Mutating a minibinder against the response regulator rcp1

A phenylalanine lay exposed on a helix of the response regulator rcp1 from Rhodobacterales, its ring flanked by a methionine and an isoleucine. Arginines, lysines and acidic residues surrounded this nonpolar patch, and a loop bearing two prolines ran alongside it. This surface was the site for a 76-residue minibinder. All structures and changes in binding described here were computed from predicted interfaces, and none was measured.

Target sequence: MSSRDKVVYVIDDDRMDRKFAERIINRSQMFENLELFDGPLAAMQFIQDGGRPPELIFLDINMPPISGFEFLERYADQIQAMDPVPVVVIVSTTVNPADLERAAKFPLVKKFLCKPLSPDHLAEAASLLH

Starting binder sequence: SVDELNPEELLEEVKRLREEAKSADYENMDFKAFDIDLSEELVRMAEELKAGGNDPELSKKIKRNYKFIREFALPQ

In silico complex, binder last:
Amino acid sequence: MSSRDKVVYVIDDDRMDRKFAERIINRSQMFENLELFDGPLAAMQFIQDGGRPPELIFLDINMPPISGFEFLERYADQIQAMDPVPVVVIVSTTVNPADLERAAKFPLVKKFLCKPLSPDHLAEAASLLH
Amino acid sequence: SVDELNPEELLEEVKRLREEAKSADYENMDFKAFDIDLSEELVRMAEELKAGGNDPELSKKIKRNYKFIREFALPQ
């Protein structure tokens, strides 16, 4: 069975990067339930307002005023309490050793990928879902 | 190679991409609208690059996204 019924969040403050992610995710037809947010607080507000929580999160790092790492630091307990626990995939324009090391400290983070998202990246992310 | 283009050449190249998206024969009209919108943002970014003195990070972002649209977005 595919991941089509899963809810995917894209959290990225860059409008063009959100649009590229949306374009690739929609073309893949792997996911029917996509939510786009320009920051992590908007995503948490959506959940608080009764929106469906995610099974998969593509999370950008460099987002003012709250970075992707700050989001994880602040909300990891709430995210880990979800059922099922979401898979977090960090996406970044560059992959540097310090960010990789920091990402590895969060059990929620299953992958660190370089933008733009590709069809292969989506297949990798989907394979992590149960 | 788009990687070798100066800001003026890059602007002309992304304008050409926009015209290709507008003229292409898409089966899915939502994808056509997405590709046009994406290419129009690239044109705005390339205009900023030309006006702003060739910021290397902006240049890289335009070139990366240009290659993505050419490779994965436009109909073949």

The binder met the site with its second and third helices. Its Leu38, Leu42, Asn65, Phe68 and Ile69 covered the patch formed by target Met16, Phe20 and Ile24, while its charged side chains paired with opposite charges around the edge. Each mutant was made from the best design so far and compared with it.

The first mutant, Ala73Asp, scored below the starting design. Ala73, in the binder's third helix, had made a backbone hydrogen bond with target Arg23. An aspartate might seem a natural partner for an arginine, but the mutant could not be placed on the target with confidence, so its contacts were unknown. One possible cause was the cost of drawing a charged group out of water near the nonpolar patch. Alanine was retained.

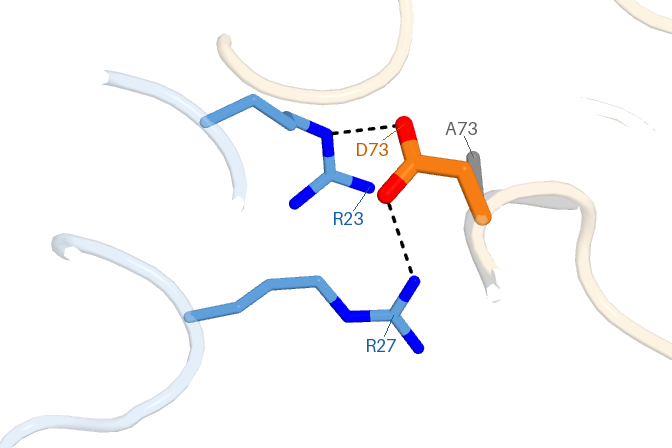
Ala73Asp near target Arg23 and Arg27, with the old side chain in gray, the new one in orange and the target's residues in blue. These views use one predicted model apiece and draw its polar contacts as dashes; only those that persist from model to model count as bonds in the text.

Phe31Met, in the second helix, left the modelled interaction about the same. The phenylalanine had rested against target Arg23, Asn26 and Arg27, whereas methionine reached only Arg23. The ring's wider contacts therefore seemed to be worth little, and the starting design remained the best so far.

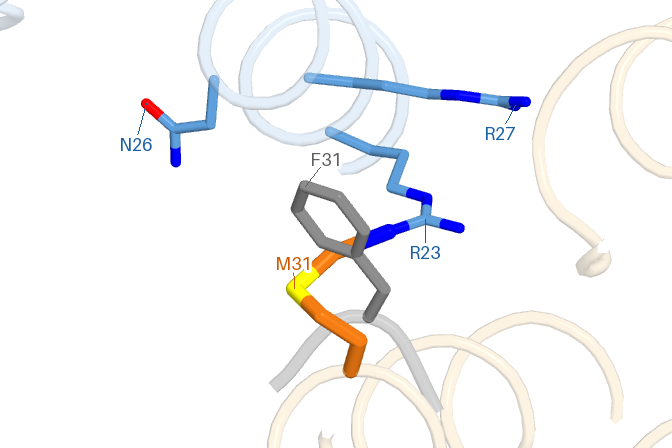
Phe31Met beside target Arg23, Asn26 and Arg27.

With Leu42Glu, the modelled interaction got weaker. Leu42, farther along the second helix, had lain against target Met16, one nonpolar side chain on another. No reliable arrangement of the mutant complex emerged, but a carboxylate was probably a poor neighbor for methionine, which offers no compensating charge. The leucine stayed.

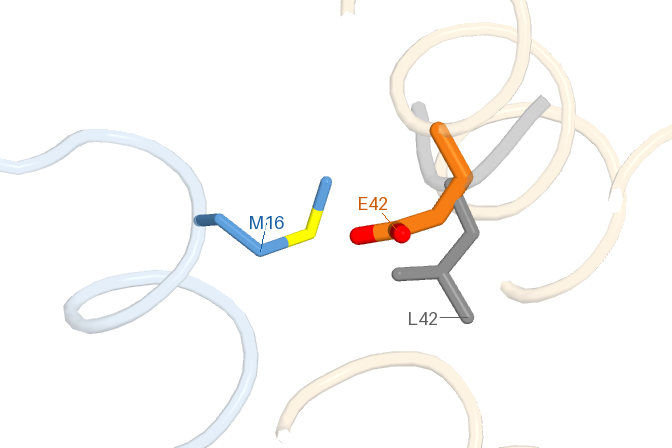
Leu42Glu beside target Met16.

The Asp35Trp mutant scored far below the starting design. Asp35, also in the second helix, had formed a salt bridge with target Arg23. Tryptophan removed the negative charge and added a bulky ring system, and the binder's position became uncertain. Either the lost pairing or crowding could have been responsible, and the mutation was discarded.

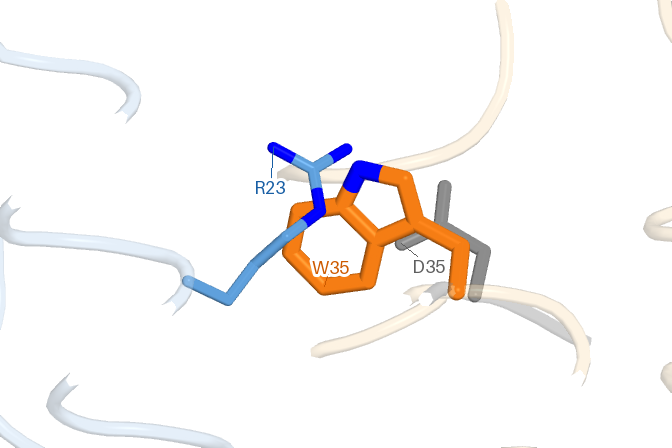
Asp35Trp near target Arg23, with the mutant laid onto the pose of the earlier design.

Arg64Trp made the modelled interaction much weaker. From the third helix, Arg64 had paired with target Asp17 and leaned on target Pro116. Arginine suits such a mixed setting because it carries a charged tip on a flexible hydrocarbon stem, a combination that a rigid, neutral indole presumably could not replace. The predicted complex was too uncertain to confirm this, and arginine was kept.

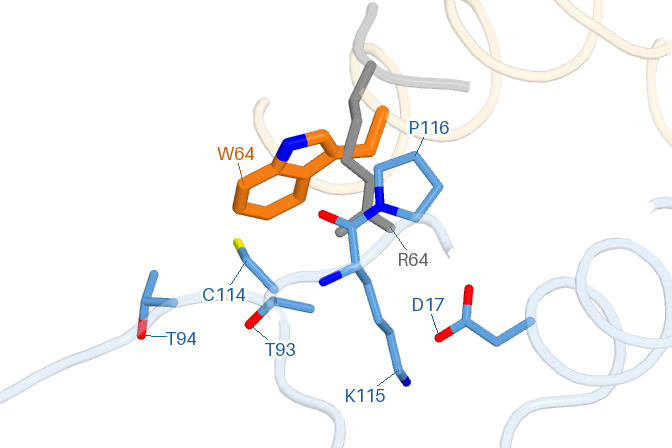
Arg64Trp among target Asp17, Thr93, Thr94, Cys114, Lys115 and Pro116.

Phe31Thr scored about level with the starting design. The small threonine only grazed target Arg23 and gave up the ring's contacts with target Asn26 and Arg27. Like the methionine before it, it suggested that a residue can touch several neighbors without contributing much. The mutation was not adopted.

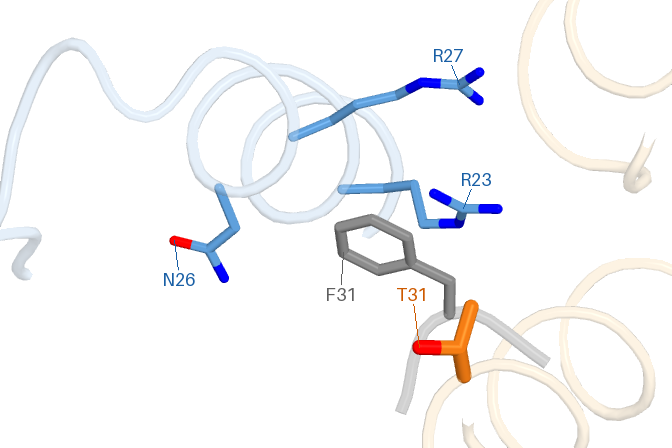
Phe31Thr beside target Arg23, Asn26 and Arg27.

Ala73Phe scored far above the starting design. The backbone hydrogen bond with target Arg23 survived, and the new ring settled against target Phe20, Arg23 and Ile24. Nearby, binder Phe68 gained contacts with Leu117 and Ser118 in the target's loop. The likely explanation was that alanine had left part of the nonpolar patch uncovered, and that a large hydrophobic side chain could bury it as aspartate could not. This mutant became the best design so far.

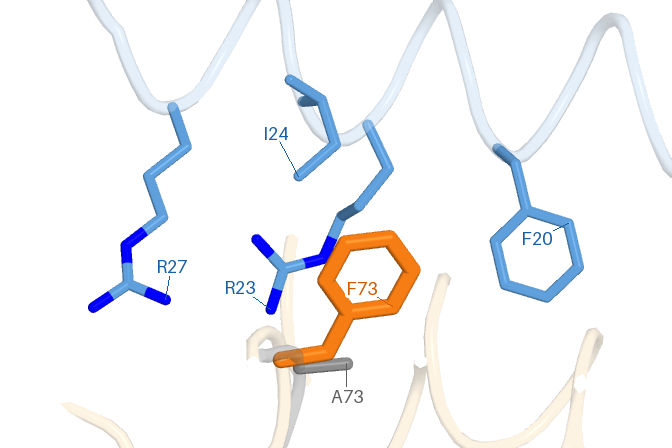
Ala73Phe with target Phe20, Arg23, Ile24 and Arg27.

Adding Phe34Gln made the modelled interaction stronger. Phe34, in the second helix, had lain across target Lys19, Glu22 and Arg23, while the glutamine merely brushed Arg23. Binder Phe31 also lost touch with target Asn26 and Arg27. These dwindling contacts did not explain the gain, although a polar amide may have suited this charged stretch better than an aromatic ring. Gln34 was carried forward with Phe73.

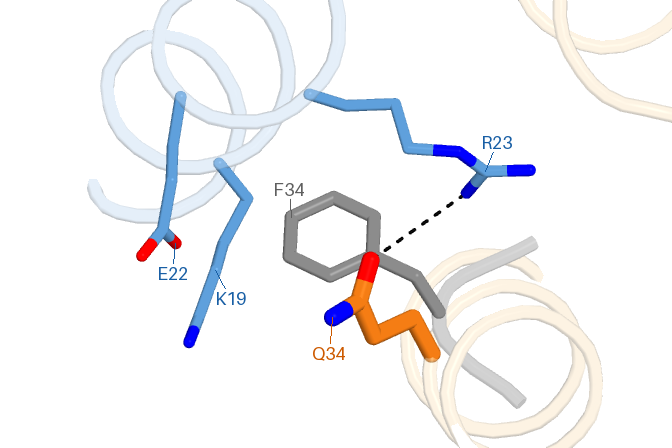
Phe34Gln beside target Lys19, Glu22 and Arg23.

The double mutant Ala24Ser and Phe73Ala scored far below the best design so far. Binder position 24 lay in a loop and made no lasting contact with the target as either residue. At position 73, alanine gave up the packing against target Phe20 and Ile24 and only skimmed target Arg23 and Arg27, and binder Phe68 lost target Leu117 and Ser118. Since Ala73Phe alone had produced a large gain, its reversal probably caused the loss, though the serine was never tested separately. Neither mutation was kept.

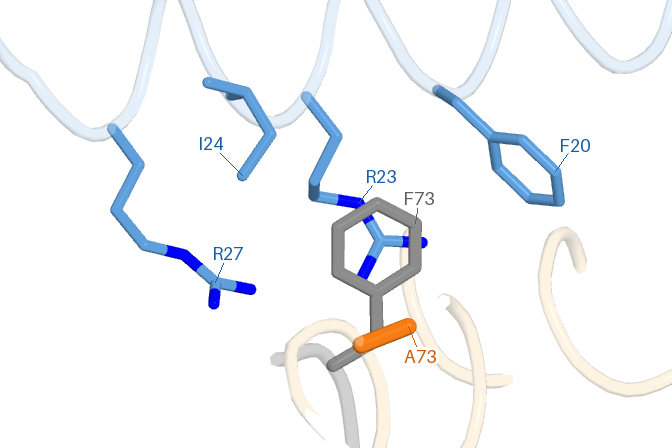
Phe73Ala with target Phe20, Arg23, Ile24 and Arg27.

Together, Phe31Glu and Phe73Met strengthened the modelled interaction. Where Phe31 had simply rested on target Arg23, Glu31 added a backbone hydrogen bond with that residue and salt bridges to both it and target Arg27. Met73 preserved the packing on target Phe20 and Arg23 and made backbone hydrogen bonds with both arginines. It no longer reached target Ile24, however, and binder Phe68 parted from target Leu117 and Ser118. An acid beside two arginines and a flexible nonpolar chain over the patch were both chemically reasonable, but the gain could not be assigned to either alone. The pair joined Gln34 in the best design so far.

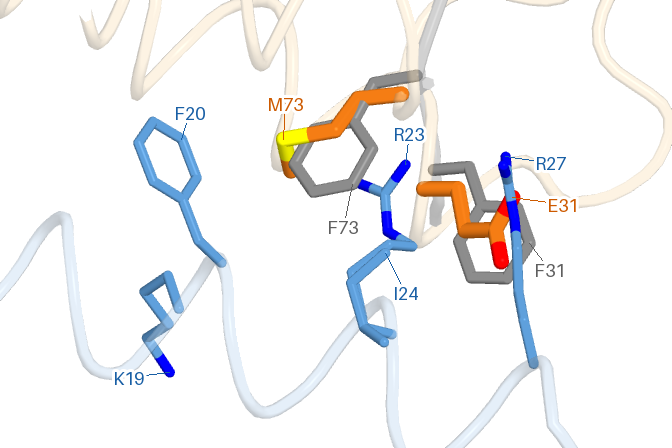
Phe31Glu and Phe73Met with target Lys19, Phe20, Arg23, Ile24 and Arg27.

Asn65Phe scored below this design. Asn65, in the third helix, had sat against target Met16 and Phe20. The ring kept both neighbors and reached target Asp17, and other contacts appeared, including binder Met45 with target Met16 and a salt bridge from binder Asp37 to target Lys19. Meanwhile, binder Glu31 and Gln34 lost their hydrogen bonds with target Arg23, and Glu31 lost its salt bridge to target Arg27. Extra bulk in the middle of the interface may have shifted the binder at the expense of these polar contacts. Asparagine was retained.

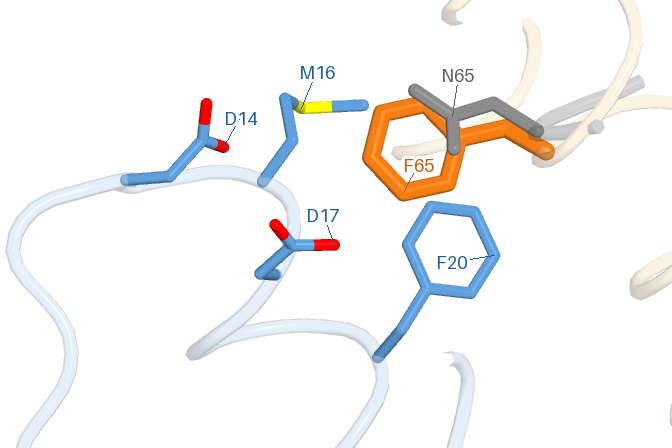
Asn65Phe among target Asp14, Met16, Asp17 and Phe20.

Glu31Thr made no appreciable difference to the modelled interaction. Threonine gave up the salt bridges to target Arg23 and Arg27 and scarcely reached Arg23, and binder Met73 lost its backbone hydrogen bond with Arg27. Those salt bridges apparently added little, as often happens where water competes for the charges. Glu31 stayed in place.

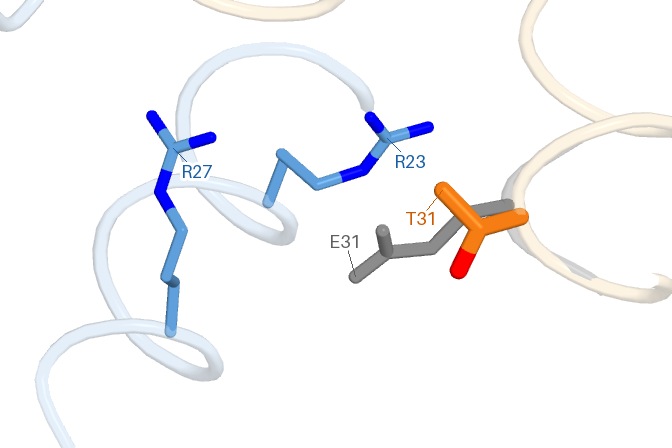
Glu31Thr beside target Arg23 and Arg27.

When Glu31Phe was combined with Asp35Ser, the modelled interaction got much weaker. Phe31 still lay against target Arg23, but Ser35 had no stable partner, so that arginine lost both of its salt bridges as well as its hydrogen bond with binder Gln34. Binder Leu42 also left target Met16, and the backbone hydrogen bond of binder Phe72 moved from target Arg27 to Arg23. The tolerance of position 31 and the earlier Asp35Trp result pointed toward the loss of Asp35, but removing both acids at once might have mattered more than removing either. Both mutations were dropped.

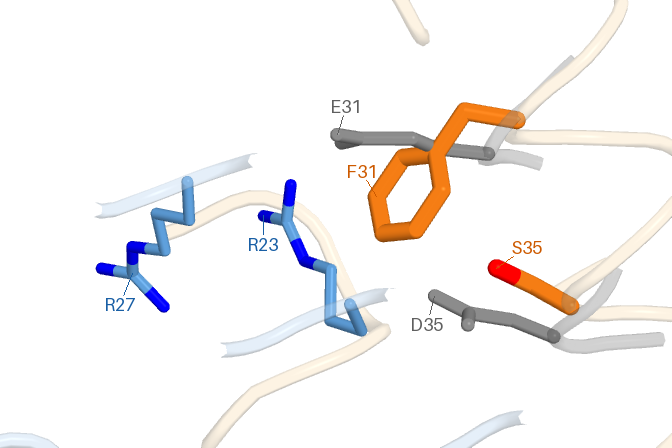
Glu31Phe and Asp35Ser beside target Arg23 and Arg27.

The Glu31Asp mutant scored on a par with the best design so far. The shorter acid reproduced the glutamate's contacts with target Arg23 and Arg27, although binder Met73 lost its backbone hydrogen bond with Arg27. Position 31 again appeared permissive, and the glutamate was kept.

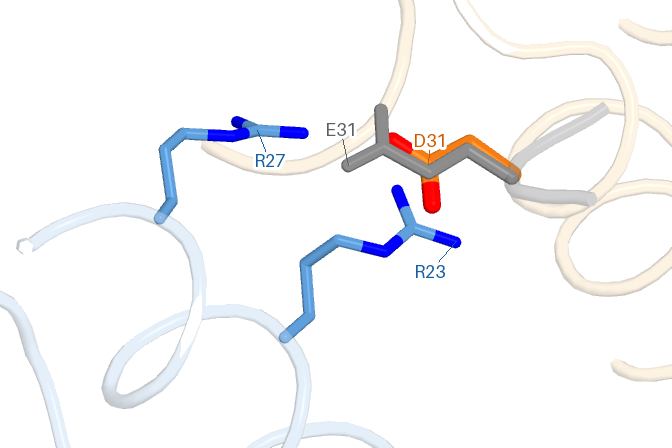
Glu31Asp beside target Arg23 and Arg27.

Glu41Ile weakened the modelled interaction. Glu41, in the second helix, had both formed a salt bridge with target Arg15 and rested against target Met16. Isoleucine preserved only the contact with Met16, which suggested that the charge was the valuable part of this side chain. The mutation was set aside.

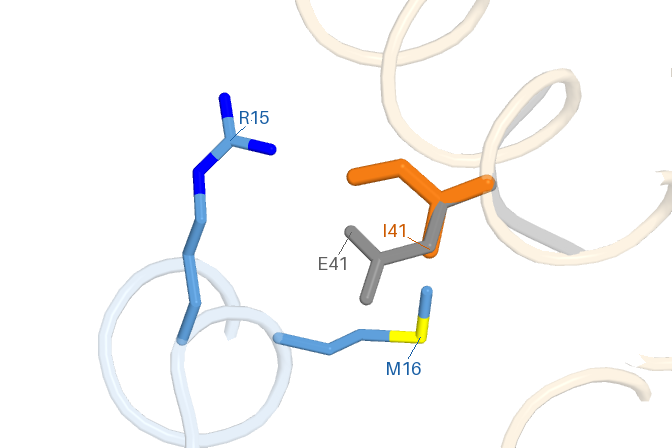
Glu41Ile beside target Arg15 and Met16.

The charge reversal Glu41Arg scored below the best design so far. The new arginine touched target Arg15, placing two positive charges together where there had been a salt bridge, and the contact with target Met16 disappeared. Both substitutions were thus consistent with a preference for an acid here, and Glu41 remained.

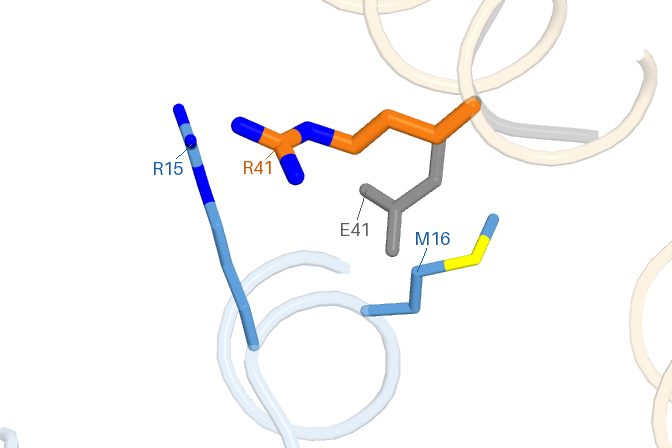
Glu41Arg beside target Arg15 and Met16.

With Met73Gln, the modelled interaction became weaker. Glutamine, similar in size to methionine, still lay against target Phe20 and Arg23 and kept the backbone hydrogen bond with Arg23, but lost the one with target Arg27. Binder Phe68 and Phe72 both drew away from target Ile24, and binder Glu31 lost its salt bridge to Arg23. A polar amide was probably a poorer cover for the patch, implying that position 73 needed hydrophobicity as well as size. Methionine was retained.

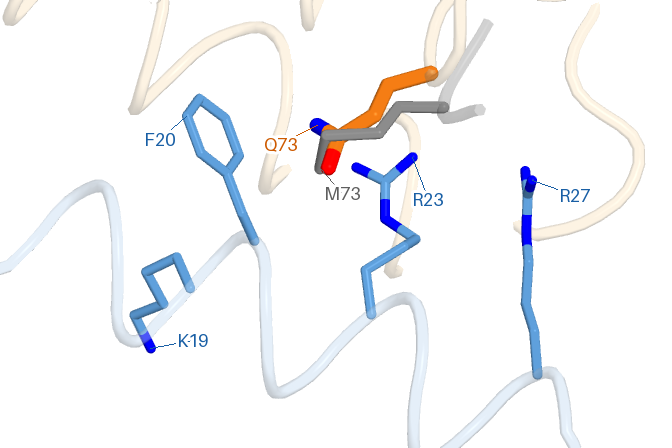
Met73Gln with target Lys19, Phe20, Arg23 and Arg27.

The best design overall carried Phe31Glu, Phe34Gln and Ala73Met relative to the start. It scored far above the starting design, and its interface was predicted with confidence.

Final binder sequence: SVDELNPEELLEEVKRLREEAKSADYENMDEKAQDIDLSEELVRMAEELKAGGNDPELSKKIKRNYKFIREFMLPQ

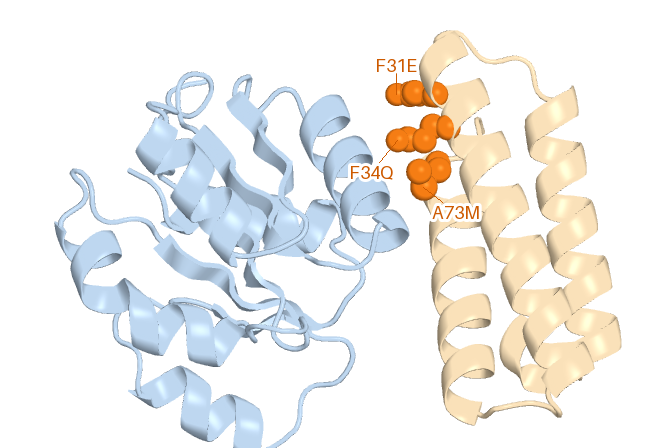
The whole final complex, with the target in pale blue, the binder in pale orange and the side chains that differ from the start as orange spheres.

For this target, the predictions favored a binder that covered the nonpolar patch and matched the charges around it. Binder position 73 did best with a large hydrophobic side chain, phenylalanine or methionine, against target Phe20, while alanine, aspartate and glutamine fared worse. Leucine was preferred to an acid at position 42, beside target Met16, and the compact Asn65 was preferred to an aromatic ring. Binder Leu38, Phe68, Ile69 and Phe72 completed the modelled core, but were never mutated.

Around that core, the predictions favored acids at binder positions 35 and 41, facing target Arg23 and Arg15 respectively, and arginine at position 64, facing target Asp17. Glutamine was better than phenylalanine at position 34, whereas position 31 accepted varied side chains. The changes to avoid were those that brought charge or polarity to positions 42 and 73, added bulk at position 65, or took away the complementary charges at positions 35, 41 and 64.